# A helical minibinder for a Sutterellaceae desuccinylase-family protein

The target was a Sutterellaceae protein containing a succinylglutamate desuccinylase/aspartoacylase catalytic domain, and the sequence used may represent just one domain of it.

Target sequence: MIELFEIEGGVTLRGYRTSGSRPGPHVLITAGIHGSEYPGILAARKLRAFLSQADIAGTVTVLPLCNPTALKERAKAIFPEDGKNLNRMFPGNPEGSASEKTAWAITQLQDEADFYIDLHGGDLFEKLTPYVYVPGNCAPEVTTTARAAAQVLSVPVRVLSQASTGAYNSAALRGTPSILIERGACGLWEPEEVEAYFEDLKALFAHLGIIDGKAPVNTAQREAPFATYLSHSEFGLWFPRVKAGDDVLKGDLLGHLEDFDGAVLAQIHAPHDGRILYMTATLSAPAGCDLVALG

The binder began as a 74-residue design with two helices.

Starting sequence: MTAEDILERFARNMRWALARFKRKVSLTLKRALAKDPDDEENIEEAKKKIEEAYEEYKENSKAVWEYYEEQRKQ

Predicted starting complex, target first:
Amino acid sequence: MIELFEIEGGVTLRGYRTSGSRPGPHVLITAGIHGSEYPGILAARKLRAFLSQADIAGTVTVLPLCNPTALKERAKAIFPEDGKNLNRMFPGNPEGSASEKTAWAITQLQDEADFYIDLHGGDLFEKLTPYVYVPGNCAPEVTTTARAAAQVLSVPVRVLSQASTGAYNSAALRGTPSILIERGACGLWEPEEVEAYFEDLKALFAHLGIIDGKAPVNTAQREAPFATYLSHSEFGLWFPRVKAGDDVLKGDLLGHLEDFDGAVLAQIHAPHDGRILYMTATLSAPAGCDLVALG
Amino acid sequence: MTAEDILERFARNMRWALARFKRKVSLTLKRALAKDPDDEENIEEAKKKIEEAYEEYKENSKAVWEYYEEQRKQ
């Protein structure tokens, strides 16, 4: 049976939960921490129908839309109520601003969970190849548990995160194993990406013991020991020479920036071998934006 | 379902139960240490929360053992 519930942060968030009669873990799933990352939001919505019919062990809790105003307003990366990035506010503050209160409310759910899954994707201005982040700045057993789960996903790359920010890293630092999945780009929702997300969630459920079955390890998946984020300090017009998903070698020209008159402001070269994870898709590249993420 | 599958499910569920207990104790102690360590109310609150986590662990373990025994009898 699906239980509907609400939590109060800086806004009201609506979620659903289901529990089986058999013992098993408690899994928390969030989507739409950034409200412009649509395939994860749709997959979390699609998951409700599956869970209403599924015979599960343990408990699954889902917040399918953590940033509802950003969805309505097509806001990139921010929580419009206070202008902050919700994914930088974890573990939150119950007496803070709207996004800090919202992060705090989600943190309470993370602390009750045995495993946490955060559904992300490229924003309105980014192209992305599918991949998953594994938390690397936490207790080793938390990383090991998260890595094992990441390996059942169909995404071609898992990145060992060196960061401590974000909802999933915040949970991992407090001892809840977590992953952050990236699918989708440019404000699009493609049925194939929504379906791939949904299939990944079912594979995770089998791996974690929520449903019966076996999720085979994706032996084609590569681990990047870190990711590098390339930017430029000034605004420019961005002309990439690569695509998300490309493999590159150290020194390869990834693209360049021009001023409006066509003078070259910067050339962006790969600092190491790797795969392009995501990149700015727009001609306009604001100062400091992520032109290319390489893992 | 094979005997190996039943044992694997049991082991996985016991690992989840233990991991949850360890995490709750760790978080409780971290929060208590962030407060006044000489405050007896702080210390008593931490003790109560740890005892609650232990009772939860016992309940979870019991459910996992009972399910394991049920599965083996089939």

The site on the target included a loop from Arg22 to Pro25, an acidic stretch from Asp111 to Asp114 followed by Phe115, and the segments Leu173 to Thr176 and Ala206 to Lys214. All structures and outcomes here were predicted by a model, and none came from an experiment.

A script chose the mutations, and each variant was built on and compared with the running best, initially the starting design. Mutations always refer to binder residues.

## Beside the target's Pro23 and Leu208

The first variant was Ala11Glu + Val64Ile + Gln71Leu. Val64, on helix 2, had grazed target Pro23, while the other two made no lasting target contact. Predicted binding was essentially unchanged, and the starting design stayed the running best. The larger Ile64 rested against Pro23, and binder Trp16 traded its contact with target Phe115 for one with Thr145, with no evident net benefit.

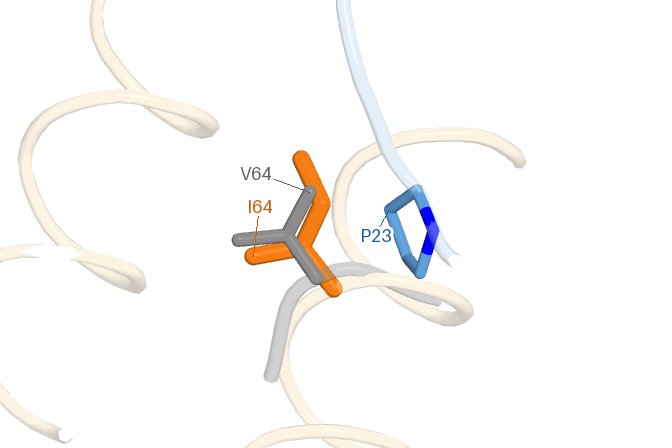
Val64Ile beside target Pro23, with the old side chain in gray, the new one in orange and target residues in blue. Each close-up shows one of several predicted models, with close polar atoms joined by dashes; the description keeps to bonds found in a majority of the models.

In Arg9Gln + Arg12Lys + Leu27Met, all the mutations lay on helix 1. Arg9 had formed a salt bridge with target Asp212 despite the like charge of nearby target Arg22. Arg12 had skimmed target Ala206 to Gly209, and Leu27 had leaned on target Asp111 and Arg174. The variant came out far behind in the prediction. Neutral Gln9 lost steady contact, Lys12 remained marginal and Met27 kept only Asp111. Binder Asn13 and Trp16 also lost their hydrogen bonds to the backbone of target Pro23 and Leu208, respectively, although Trp16 gained one to Asp114. Losing the salt bridge may have let the helix shift.

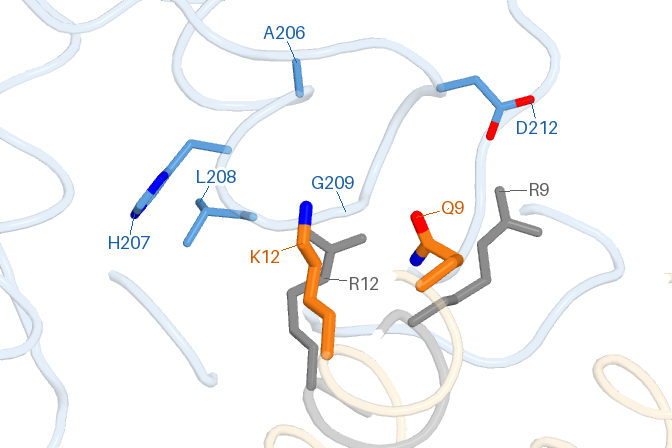
Arg12Lys and Arg9Gln, with target Ala206 to Gly209 and Asp212.

Arg12Phe + Tyr67Phe replaced that lightly engaged arginine and a helix 2 tyrosine that had lain against target Arg22 and Pro23. This pair was expected to hurt binding. Phe67 kept the tyrosine's contacts, Phe12 settled against target Leu208, and binder Arg20 gained bonds to target Glu112. However, the backbone hydrogen bonds made by Asn13 and Trp16 disappeared again, and binder Glu56 approached the like charge of Glu112. The new packing apparently did not pay for these changes.

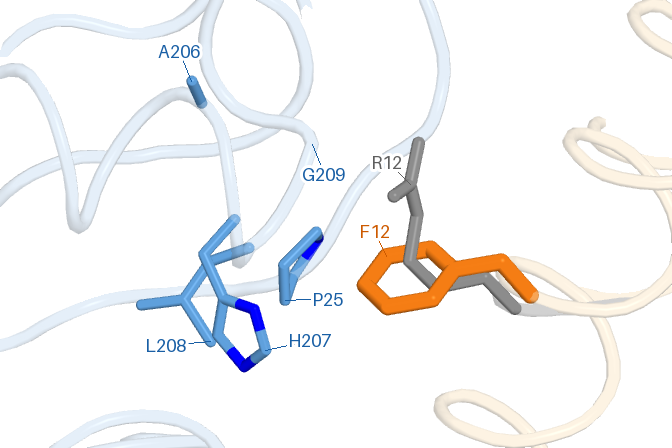
Arg12Phe, with target Pro25 and Ala206 to Gly209.

## The polar contacts of helix 1

Next came Asn13Val + Arg20Lys + Arg23His. Besides Asn13's bond to target Pro23, this involved Arg20's salt bridge with target Asp114. Arg23 had also paired with Asp114, hydrogen bonded to target Thr176 and the Ala113 backbone, and lain along Arg174 to Thr176. Predicted binding was sharply reduced. The model could not place the binder reliably, so the new contacts were unknown. Valine has no side-chain hydrogen bond donor, and neither lysine nor histidine reproduces arginine's broad, charged guanidinium group, so any of these mutations could have contributed.

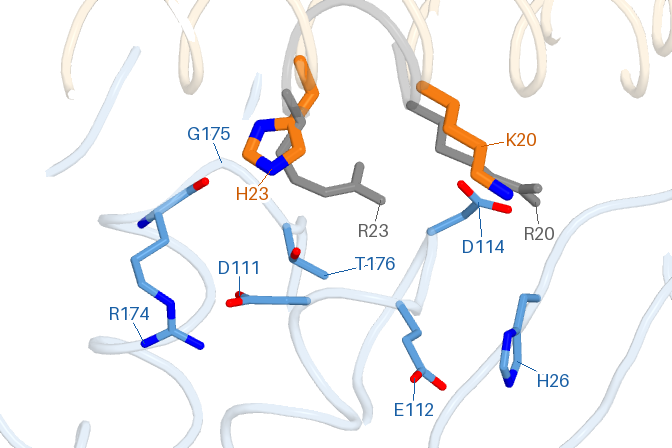
Arg23His and Arg20Lys, with target residues including Asp111, Asp114 and Arg174 to Thr176.

Arg9Tyr + Arg23Gln + Ala63Gly altered the binder's partners for target Asp212 and Asp114, plus a helix 2 alanine that had only brushed target Pro23. The result was expected to be a much weaker binder, again without a trustworthy placement. Removing two positive charges that faced acidic residues was a plausible cause, and glycine may also have destabilized its helix.

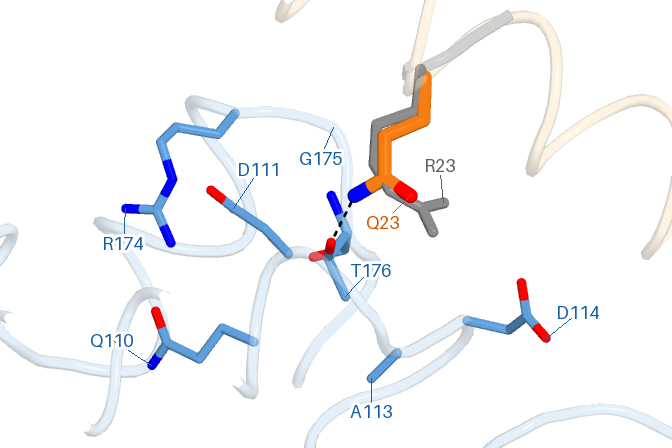
Arg23Gln, with target residues including Asp111, Ala113, Asp114 and Arg174 to Thr176.

## Where the binder meets the target backbone

Arg12Trp + Ala63Arg + Tyr67Leu revisited the light contacts with target Ala206 to Gly209 and Pro23, along with the tyrosine against Arg22 and Pro23. It came out behind in the prediction. Trp12 contacted target Leu208 and hydrogen bonded to its backbone, Arg63 bonded to the target Ser21 backbone, and both Arg63 and Leu67 touched Pro23. Arg20 again reached Glu112. Yet Asn13 and Trp16 lost their backbone bonds, and Trp16 left Phe115. As with phenylalanine, a ring at position 12 may have competed with Trp16 for Leu208.

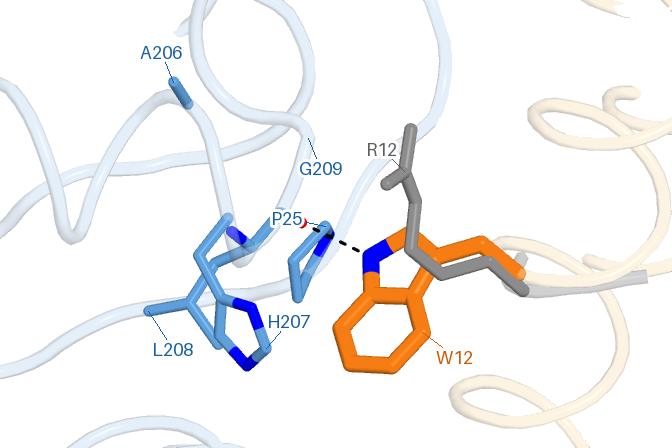
Arg12Trp, with target Pro25 and Ala206 to Gly209.

In Asn13Glu + Ala63Leu, both original residues had met target Pro23, the asparagine through its hydrogen bond and the alanine only faintly. The mutations were predicted to weaken binding. Glu13 lay against Pro23 and Gly24 and bonded to the Gly24 backbone instead, while Leu63 gained no firmer contact. Asparagine can donate a hydrogen bond to a backbone carbonyl and charged glutamate cannot, which may have made it the better fit.

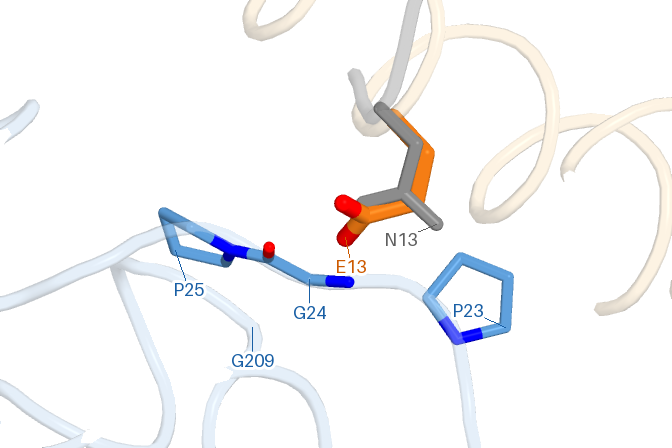
Asn13Glu, with target Pro23 to Pro25 and Gly209.

## The nonpolar contacts

Leu27Phe + Ala63Met enlarged the leucine against target Asp111 and Arg174 and the alanine near Pro23. Predicted binding was reduced. Phe27 lost Asp111 and only grazed Arg174, while Met63 stayed at the fringe. Like methionine earlier, phenylalanine failed to span both partners, suggesting that leucine's shape mattered more than hydrophobicity alone.

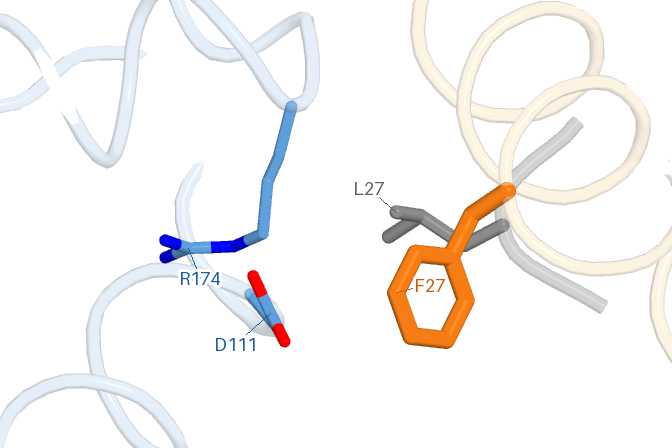
Leu27Phe, with target Asp111 and Arg174.

Arg9Phe + Trp16Leu replaced the partner of target Asp212 and the tryptophan that had nestled among target Pro25, Asp114, Phe115 and Leu208. In the prediction, this variant fell far behind. Phe9 found target Pro23 but could form no salt bridge, and Leu16 reached only Pro25 and Asp114. Leucine lacks both the breadth of the indole ring and its NH, so the Leu208 hydrogen bond vanished, and Asn13 lost its bond too. Either mutation could have accounted for much of the drop.

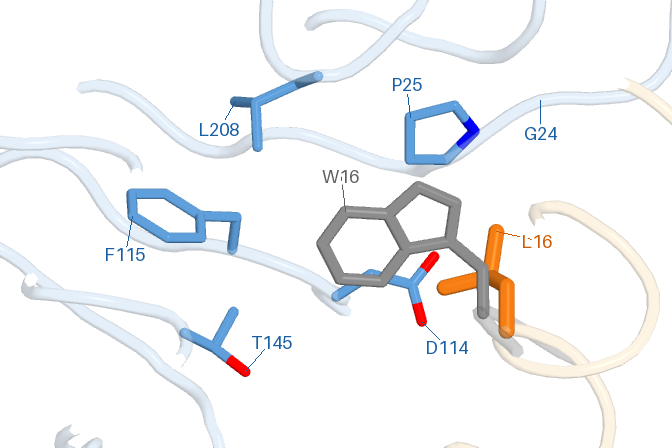
Trp16Leu, with target Gly24, Pro25, Asp114, Phe115, Thr145 and Leu208.

## Along the acidic stretch

Arg31Val + Glu44Ala + Glu52Ala removed an arginine paired with target Asp111 and two helix 2 glutamates that had no persistent target contact. Predicted binding was improved, and this variant became the running best. None of the new residues engaged the target, so the contacts did not explain the gain. Alanine's preference for helices may have helped, and the Asp111 salt bridge was dispensable in this combination.

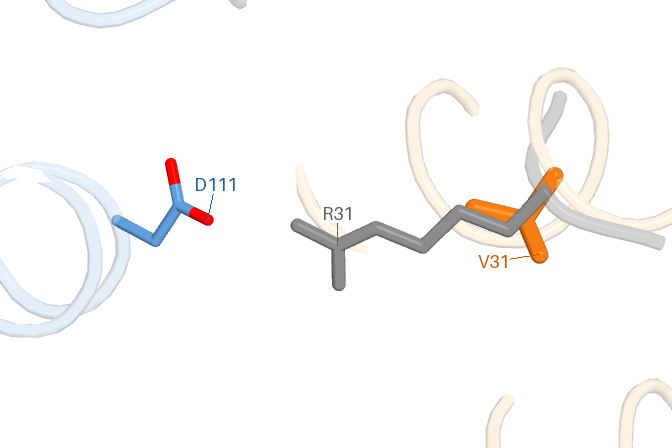
Arg31Val, with target Asp111.

On that background, Trp16His + Arg20Tyr + Val64Trp changed the tryptophan bonded to target Leu208, the arginine paired with Asp114 and the valine near Pro23. These mutations were expected to hurt binding severely, and no dependable arrangement of the complex emerged. Histidine offers less surface than tryptophan, tyrosine has no positive charge, and Trp64 may have been too bulky, but their effects could not be separated.

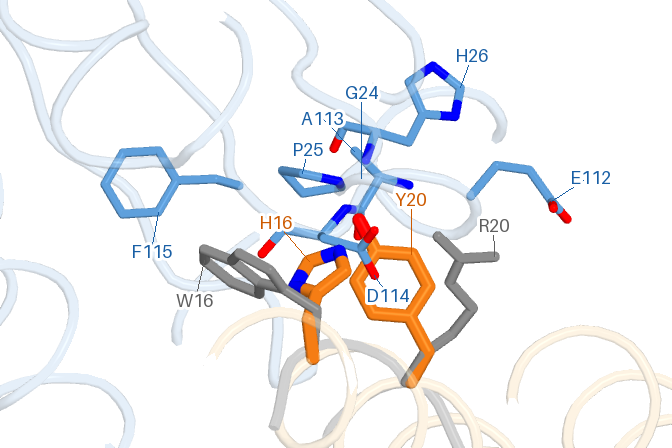
Trp16His and Arg20Tyr, laid onto the earlier design's pose, with target Gly24 to His26 and Glu112 to Phe115.

Glu8Lys + Arg20Leu replaced residues that had formed salt bridges with target Lys214 and Asp114, respectively. The prediction showed a large loss of binding. Lys8, now sharing its former partner's charge, made no steady contact, and Leu20 merely skimmed the acidic stretch. Binder Arg23 lost its own bridge to Asp114, and Trp16 lost Phe115 and its Leu208 bond. The damage therefore seemed to spread beyond the mutated positions.

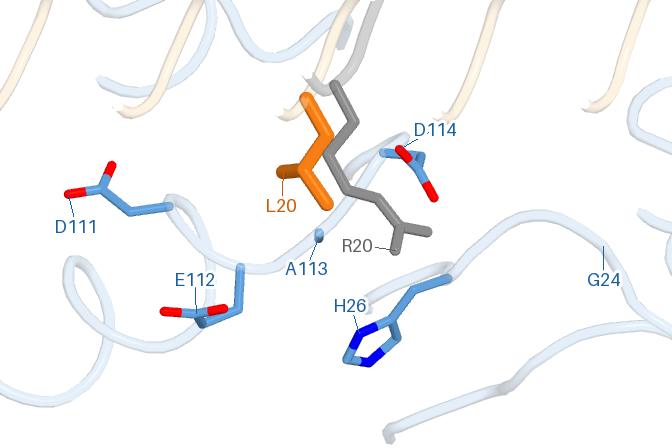
Arg20Leu, with target Gly24, His26 and Asp111 to Asp114.

## The rim of the interface

Leu7Glu + Tyr67Asp placed acids at a helix 1 position with no steady target contact and at the tyrosine against target Arg22 and Pro23. This variant came out ahead in the prediction and took over as the running best. Glu7 did not engage the target, Asp67 kept only Pro23, and binder Val64 now rested on that proline. Negative charge near target Arg22 may have helped, although no salt bridge appeared and neither mutation was tested alone.

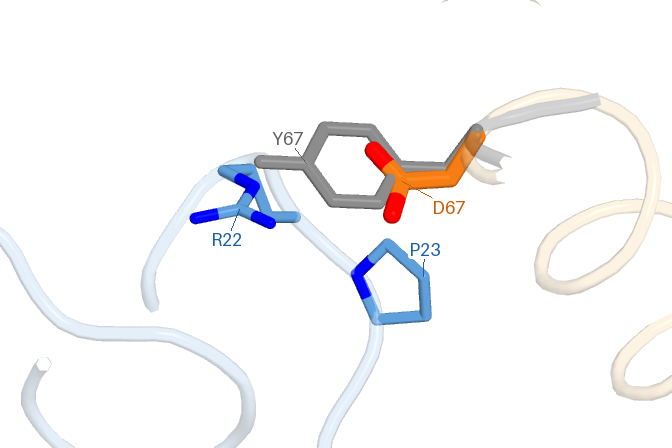
Tyr67Asp, with target Arg22 and Pro23.

Leu18Thr + Lys30Ala changed a leucine with no lasting target contact and a lysine that had brushed target Leu173. Predicted binding stayed about level, so the pair was not kept. Neither new residue held a target contact, suggesting that the touch on Leu173 contributed little.

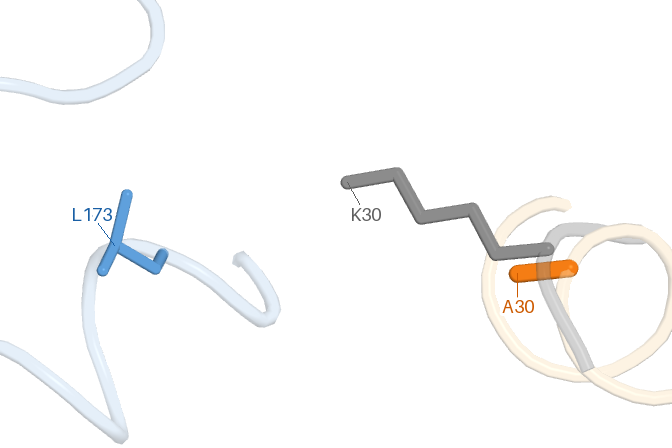
Lys30Ala, with target Leu173.

## What the target wants

The best design overall carried Leu7Glu + Arg31Val + Glu44Ala + Glu52Ala + Tyr67Asp. It was expected to be a stronger binder than the starting design, and its interface was modelled with confidence.

Final sequence: MTAEDIEERFARNMRWALARFKRKVSLTLKVALAKDPDDEENIAEAKKKIEAAYEEYKENSKAVWEDYEEQRKQ

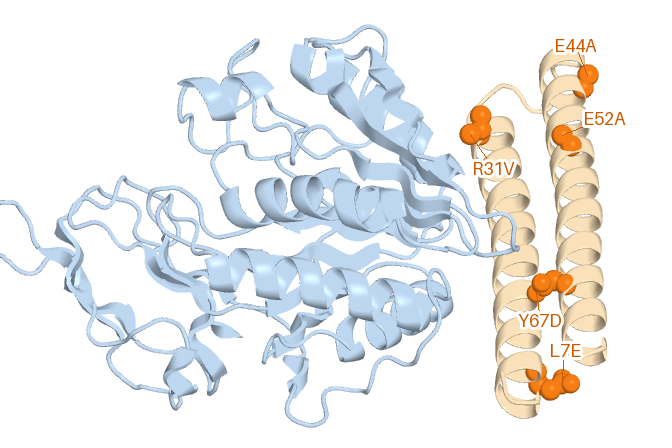
The final complex, with the target in pale blue, the binder in pale orange and the side chains that differ from the start as orange spheres.

Because mutations always came in groups, each position's preference remains an inference. The predictions favored an interface carried by helix 1, with Trp16 as a broad aromatic surface among target Pro25, Asp114, Phe115 and Leu208 that also bonded to the Leu208 backbone. They favored arginines at binder positions 20 and 23 for target Asp114 and at 9 for Asp212, Asn13 as a donor to the Pro23 backbone, and Leu27 against Asp111 and Arg174. Binder Asp5 and Glu8 complemented target Lys214, while Val64 and Asp67 on helix 2 rested against Pro23.

The predictions argued against shrinking Trp16, replacing the arginines at 9, 20 or 23, or putting a ring at position 12. Every variant that altered Ala63 also fell behind, though always alongside helix 1 mutations. The combinations they favored changed the periphery and left the central hydrogen bonds and salt bridges in place.